The target is Transcriptional modulator of MazE/toxin, MazF, from bacteria.

Target sequence: MSLPYHPKQGAIVICDFKGFVPPEMVKRRPAVIVSPRMRKREGLCTIVPLSTTPPKDIEAYHYKLFIDPVLPEPYNAEFHWVKADMVYTVSLDRLYLPFCGKDQGKRMYDKRIISRDDLVNIQQCILAGLGINA

Starting binder: SDSIIRVIRRIREYERMIEELEEAIKNGNDSEEMKEELHEAKAQAAIFEFALQILLEMQRARS

Modelled complex:
């Protein structure tokens, strides 16, 4: 079930890239929410995707994000690469919280927020990915 | 700064596109292609509005 509200900046979510075309992402992947709620852009959320595949050449828009404890399977690697050259603004309808299994019959979800330091580094990567000198 | 000015100009360009597309759709020119263009323009505007927020925060953080 997709999120009913704009997640907090720095939240780790799962994004469904259904309908995207290669070399775009074309399946569900973890992503970081980078934008705050924007009144003028209701229902839209700016994200950067995470990948466990290291970039062939490290660029200014790449950031190695440490995730501990790991996300639930299948996203359970300690390190994920932020690839900010693939920054997207997507509908909230594409976004889900990572499912952590059940506790006493109740479905549990990962609601973590990345550190401020990680978020600041990702923001710098976004500027680089957009070709903006800061 | 130069980067802030360029980002603001980029946002204004997308806002003009959004206004033109919304007016065309309101007037019954509502092809699927045009709706896709509107969605993309809104998405791009949102990205650059966020980039502007980053740049302004960096400017405010300078001593």
């Amino acid at each position: 079930m997709s999120l009913p509200y704009h997640p907090k900046q720095g939240a780790i979510v799962i994004c469904d890239f259904k309908g995207f075309v290669p070399p775009e992402m074309v399946k569900r992947r973890p992503a970081v929410i980078v934008s705050p709620r924007m009144r003028k852009r209701e229902g839209l959320c700016t994200i950067v995707p995470l990948s466990t595949t290291p970039p062939k050449d490290i660029e200014a828009y790449h950031y190695k994000l440490f995730i501990d404890p790991v996300l639930p399977e299948p996203y359970n690697a300690e390190f994920h690469w932020v690839k900010a050259d693939m920054v997207y603004t997507v509908s909230l309808d594409r976004l889900y919280l990572p499912f952590c299994g059940k506790d006493q019959g109740k479905r549990m979800y990962d609601k973590r927020i990345i550190s401020r330091d990680d978020l600041v580094n990702i923001q710098q990567c976004i500027l680089a990915g957009l070709g903006i000198n800061a | 700064s130069d980067s802030i000015i360029r980002v603001i100009r980029r946002i204004r360009e997308y806002e003009r596109m959004i206004e033109e597309l919304e007016e065309a759709i309101k007037n019954g020119n509502d092809s699927e292609e045009m709706k896709e263009e509107l969605h993309e323009a809104k998405a791009q505007a949102a990205i650059f509005e966020f980039a502007l927020q980053i740049l302004l925060e960096m400017q405010r953080a300078r001593s």

All structures and binding effects here are computed predictions, and none should be taken as an experimental result.

The first step makes E40N/A46N in the binder's second helix. E40 has no stable target contact, while A46 rests against target R41 and T89. The modelled interface improves, and this becomes the running best. N40 stays unengaged, but N46 hydrogen-bonds to R41, which binder K42 and A45 now also touch, although binder E15 loses its salt bridge there. A compact amide probably suits the arginine, but neither substitution is tested alone.

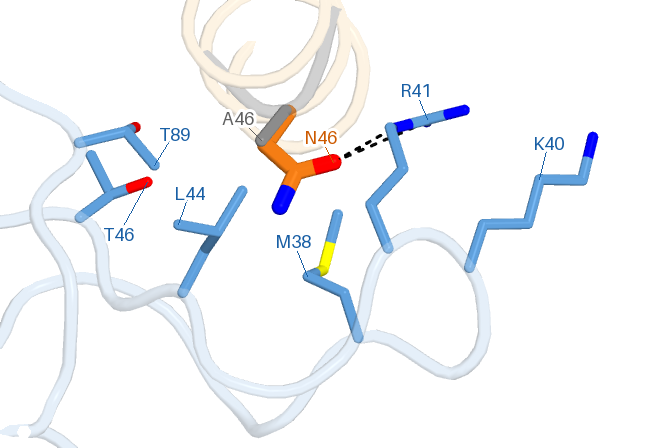
A46N near target R41 and T89, with the old side chain gray, the new one orange and target residues blue. Here and below, any dashes link polar atoms that lie close in one sampled model; the text counts only contacts that most of the models share.

Next comes S3A/A43F. S3, in the first helix, hydrogen-bonds to the backbone of target N133; A43 nestles against target T89 and forms a backbone hydrogen bond to it. The modelled interface deteriorates sharply, with no reliable placement of the binder. A phenyl ring may not fit where the helix approaches so closely.

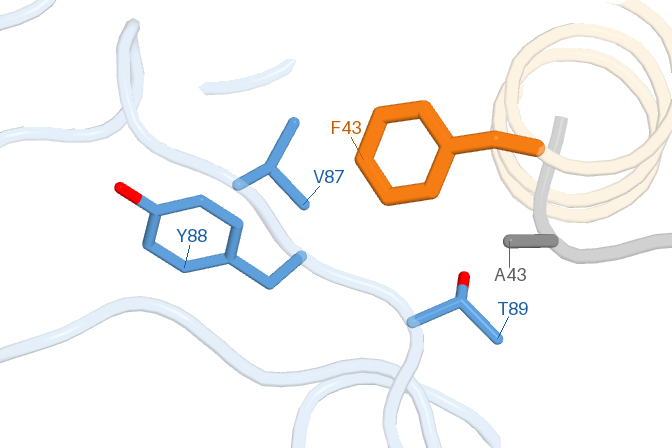
A43F beside target V87, Y88 and T89.

A43Q/L55V changes the same alanine beside target T89, along with a leucine touching target L127, I132 and A134. This is expected to reduce affinity greatly. Q43 hydrogen-bonds to T89, but V55 reaches only L127, and binder K42 and A45 leave target R41. Lost hydrophobic coverage, crowding at position 43, or both could be responsible.

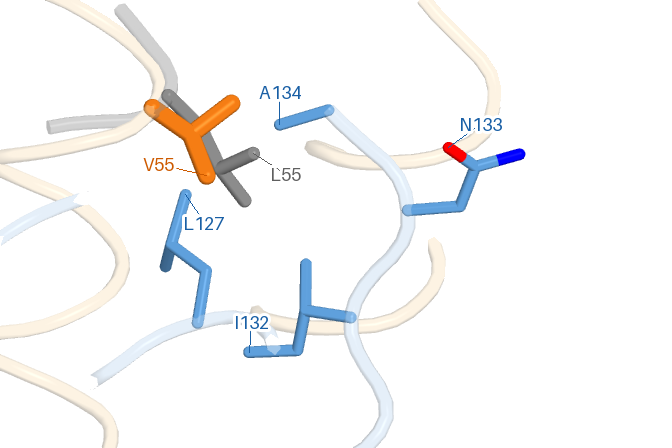
L55V with target L127, I132 and A134.

In E49Y/F50W, E49 starts with a salt bridge to target R41, and F50 lies against target V34, S35, P36 and Q123. The modelled interface deteriorates badly, and the binder's position becomes uncertain. Tyrosine cannot supply the negative charge, and tryptophan may be too bulky.

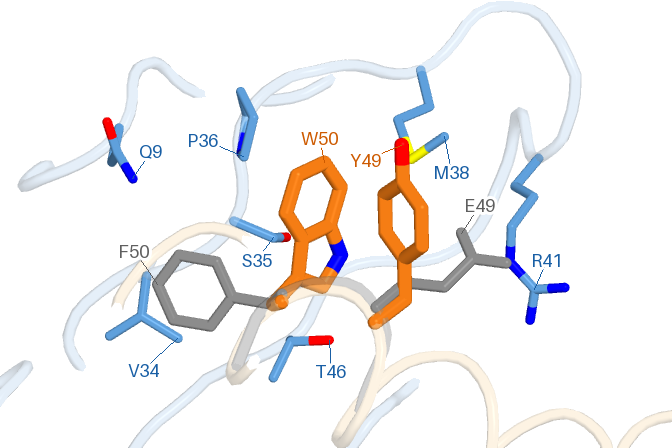
F50W and E49Y near target V34, S35, P36 and R41.

I8T/N46H alters an isoleucine without lasting target contacts and the asparagine bonded to target R41. The pair is expected to reduce affinity. H46 touches more of the target and hydrogen-bonds to T46 and the L44 backbone, but loses the R41 hydrogen bond. That bond may matter more, or T8 may weaken the binder's own packing.

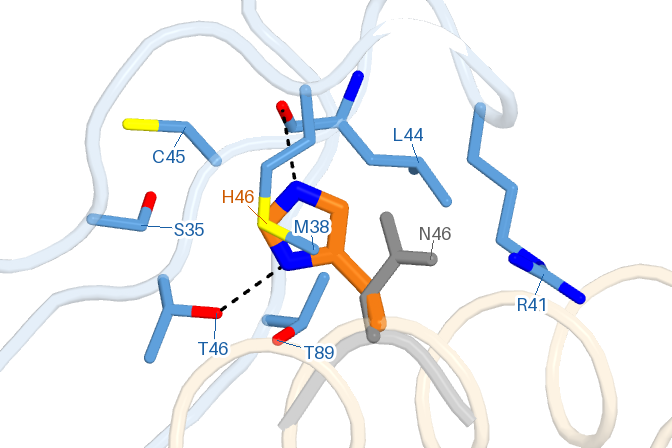
N46H among target R41, L44, T46 and T89.

The following step is V7L/R62Y, where V7 contacts target I132 and R62 only grazes target A134. The modelled interface deteriorates severely, leaving no trustworthy arrangement. Position 7 may have little spare room, though the tyrosine could also be responsible.

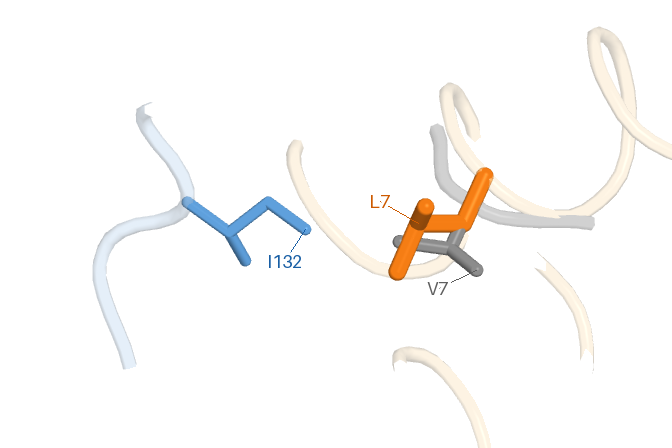
V7L next to target I132.

S3A/F50L replaces the serine bonded to target N133 and the ring lying against target V34, S35, P36 and Q123. This is expected to enhance affinity, and both substitutions join the running best. A3 gives up the hydrogen bond. L50 keeps V34 and S35 and adds target T46, while binder I54 gains target I126. The smaller leucine plausibly lets the helix seat better. The tolerance of A3 here also points to A43F as the earlier problem.

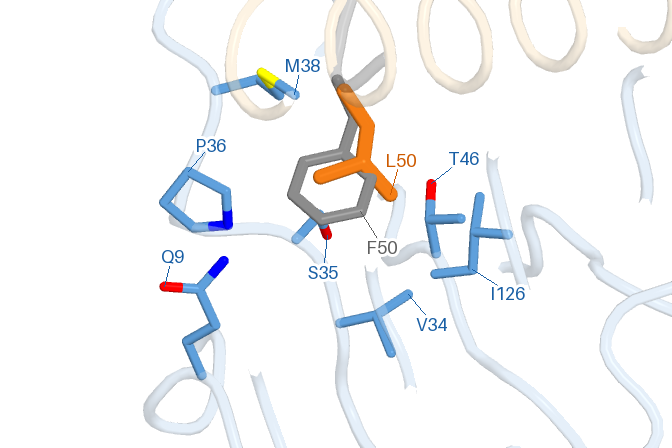
F50L among target V34, S35, P36 and T46.

With V7F/E15A, the valine against target I132 and the glutamate paired with target K40 both change. A large reduction in affinity is predicted. F7 still touches I132, but the salt bridge disappears and binder A45 leaves target R41. Either the lost charge or the added bulk could be costly.

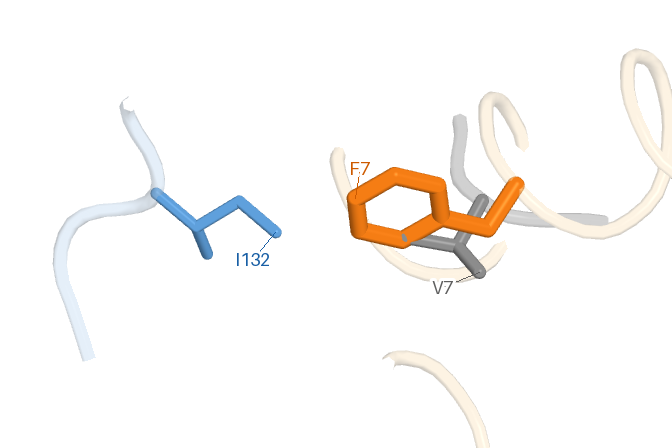
V7F beside target I132.

F48Y/M58I involves a ring that skims target L130 and I132 and a methionine resting on target L127 and A134. The modelled interface is about as good as before, and the running best stays. Y48 remains peripheral and I58 makes only light contacts, suggesting some latitude at both positions.

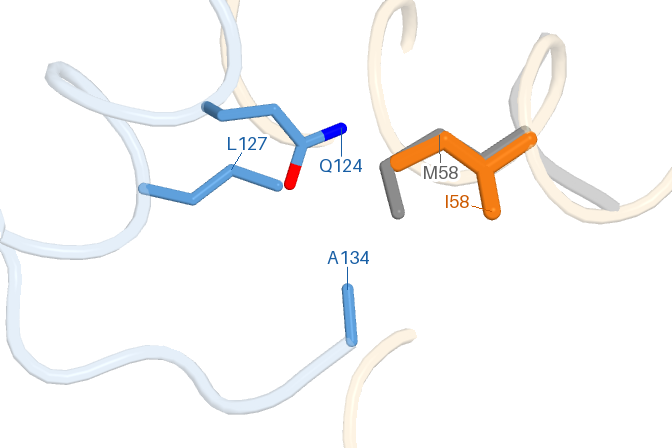
M58I near target Q124, L127 and A134.

V7T/K35R changes the valine at target I132 and a lysine with no steady target partner. Predicted affinity hardly moves, and neither substitution is kept. T7 only brushes I132, which binder F48 now engages, and R35 stays unengaged. Threonine's valine-like size may explain why it is tolerated when both larger replacements accompanied steep losses.

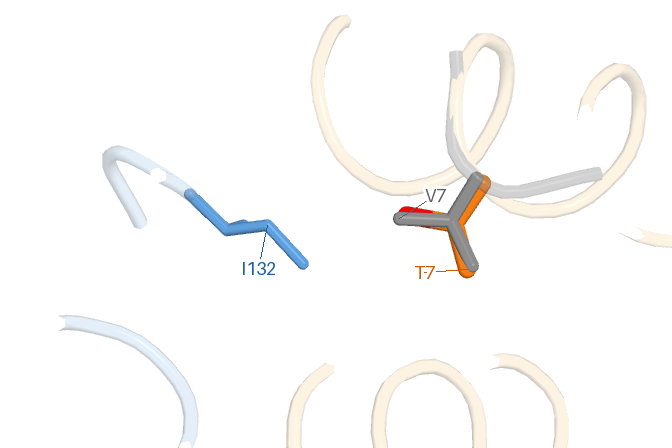
V7T with target I132.

In E49D/L50I, E49 touches target M38 and pairs with R41, while L50 meets target V34, S35 and T46. The modelled interface deteriorates. D49 keeps the salt bridge but loses M38, and I50 loses V34. Reach and shape apparently matter even when charge and hydrophobicity are preserved.

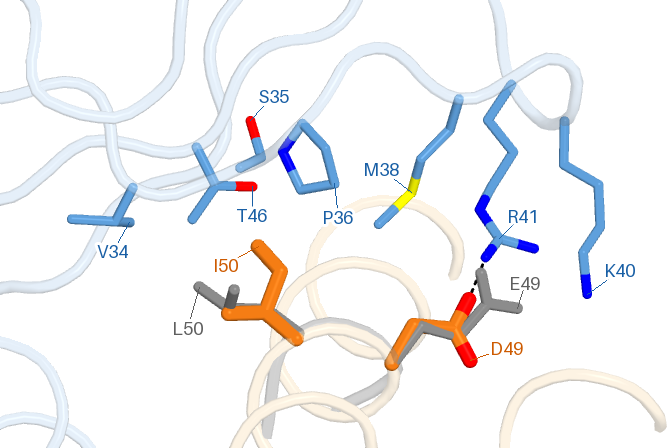
L50I and E49D near target V34, M38, R41 and T46.

E15I/Q53L replaces the salt-bridge partner of target K40 and a glutamine lying against target P36. Little change in affinity is expected, so the running best stands. L53 keeps the proline contact, while I15 has no stable partner. The K40 bridge thus looks dispensable, shifting suspicion in V7F/E15A toward the phenylalanine.

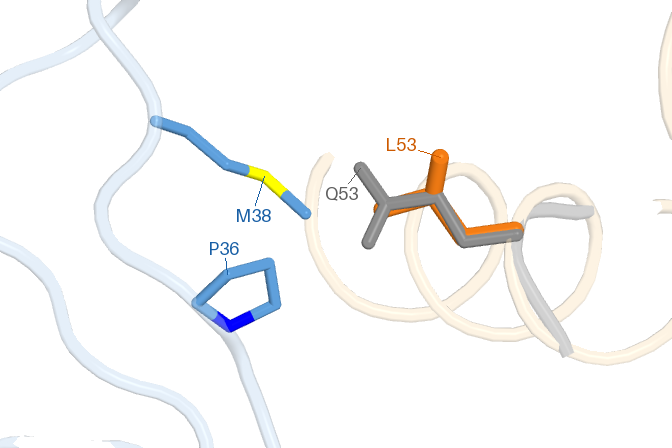
Q53L beside target P36 and M38.

A51W/Q53M changes that glutamine at target P36 again, plus an alanine lightly touching target L127, L130 and I132. The modelled interface deteriorates drastically, and the binder cannot be placed with confidence. Since position 53 accepted leucine, the likelier cause is tryptophan crowding the hydrophobic patch.

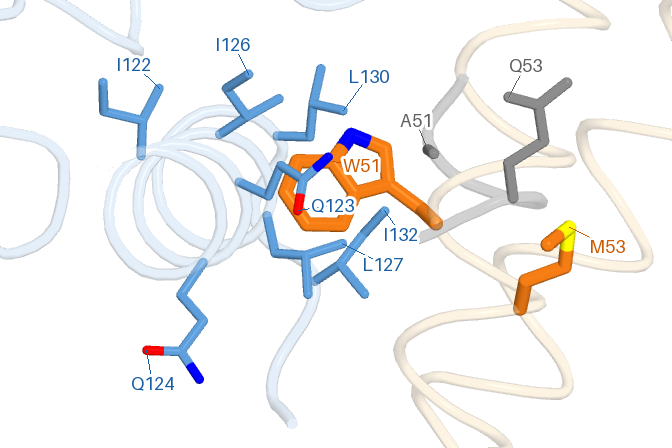
A51W and Q53M with target Q123, L127, L130 and I132.

Then comes A3L/N46W. A3 grazes target I132 and N133, and N46 touches target M38 and hydrogen-bonds to R41. This is expected to reduce affinity substantially. L3 meets N133 and A134, and W46 meets R41, L44 and T89, but the R41 hydrogen bond vanishes, as do binder A43's bond to T89 and E15's salt bridge. The indole may push the helix out of place.

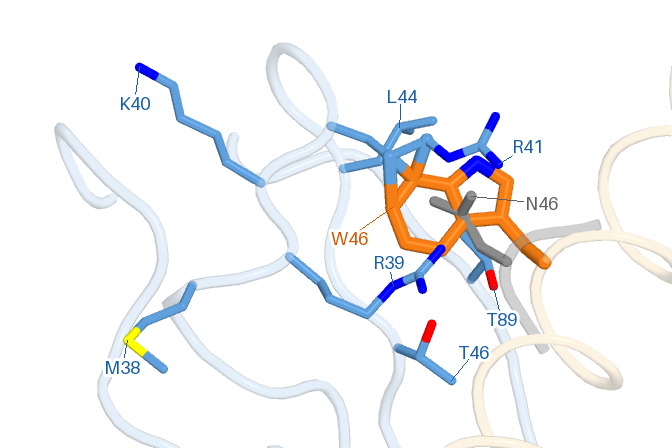
N46W among target M38, R41, L44 and T89.

A45L/A51E replaces two alanines, the first against target R41 and the second at the edge of target L127, L130 and I132. The modelled interface deteriorates greatly, with no dependable binding geometry. Glutamate would bring both bulk and charge to a nonpolar patch, though L45 may contribute.

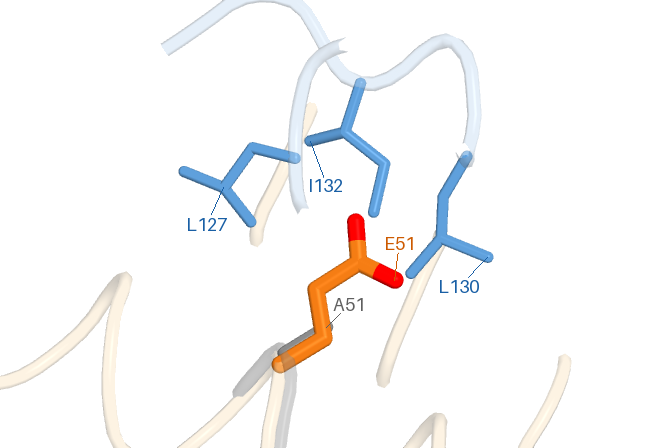
A51E, laid onto the earlier design's pose, near target L127, L130 and I132.

In K42Q/F48W, the lysine lies along target R41 and the phenylalanine skims target L130 and I132. The modelled interface holds roughly level, and the pair is not adopted. Q42 keeps R41 and W48 engages both hydrophobic residues more fully. Binder V7, A45 and L55 each lose a contact, perhaps cancelling the gain.

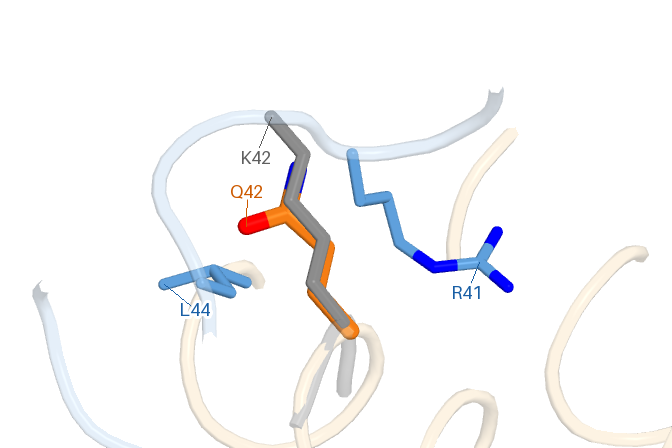
K42Q beside target R41 and L44.

A3L/E57T changes the alanine near target I132 and N133 and a glutamate salt-bridged to target R116. Lower affinity is predicted. T57 loses the bridge, L3 makes only slight contacts, and binder V7 and L55 slip off target I132 and A134, respectively. The missing charge pair is a plausible cause, although leucine at position 3 has now accompanied two losses.

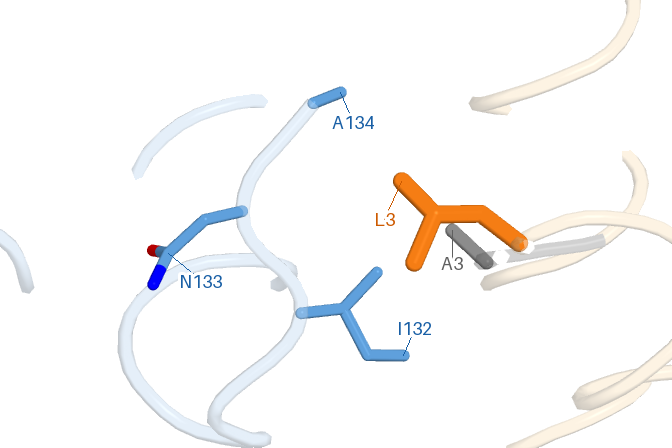
A3L near target I132, N133 and A134.

I47W/L50R replaces an isoleucine against target V87 and L130 and the leucine against target V34, S35 and T46. The modelled interface deteriorates steeply, and no credible complex emerges. Tryptophan probably overfills its site, while arginine would bring positive charge close to the target's R41 region.

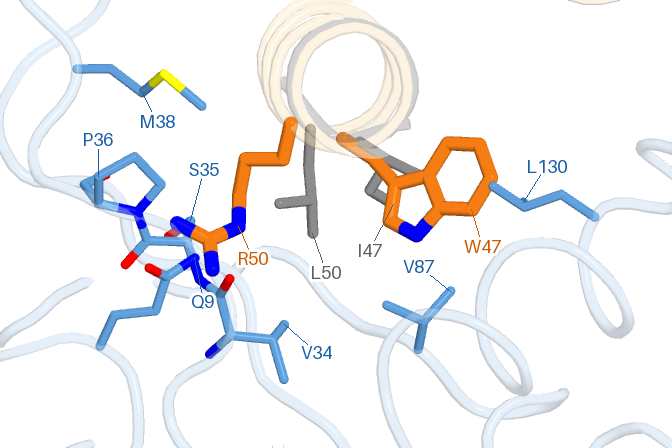
I47W and L50R, laid onto the earlier design's pose, with target V34, S35, V87 and L130.

The best design overall carries S3A/E40N/A46N/F50L. Its interface is confidently modelled, and its predicted binding is far better than that of the starting design.

Final binder: SDAIIRVIRRIREYERMIEELEEAIKNGNDSEEMKEELHNAKAQANIFELALQILLEMQRARS

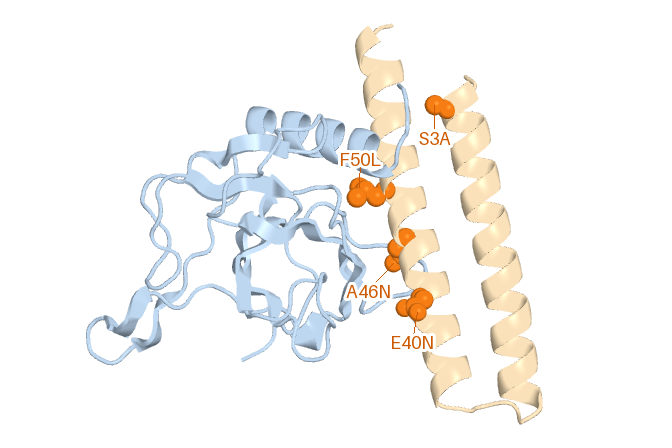
The final complex, with the target pale blue, the binder pale orange and side chains that differ from the start as orange spheres.

For this target, the predictions favor a close-fitting second helix with moderately sized hydrophobic side chains: binder L50 against target V34, S35 and T46, I47 against V87 and L130, and I54 and L55 around L127. On the polar side, they favor binder N46 and E49 engaging target R41, and probably E57 pairing with R116. Binder positions 43 and 51 appear to need something as small as alanine, and position 7 something valine-sized beside target I132. Positions 15, 42, 48, 53 and 58 look more forgiving.

Because substitutions came in pairs, these assignments are inferences. The predictions argue against large rings at binder positions 7, 43, 46, 47, 50 and 51, charge at 50 or 51, and shortening the side chains at 49 or 55. They favor a snug fit over simply touching more of the target.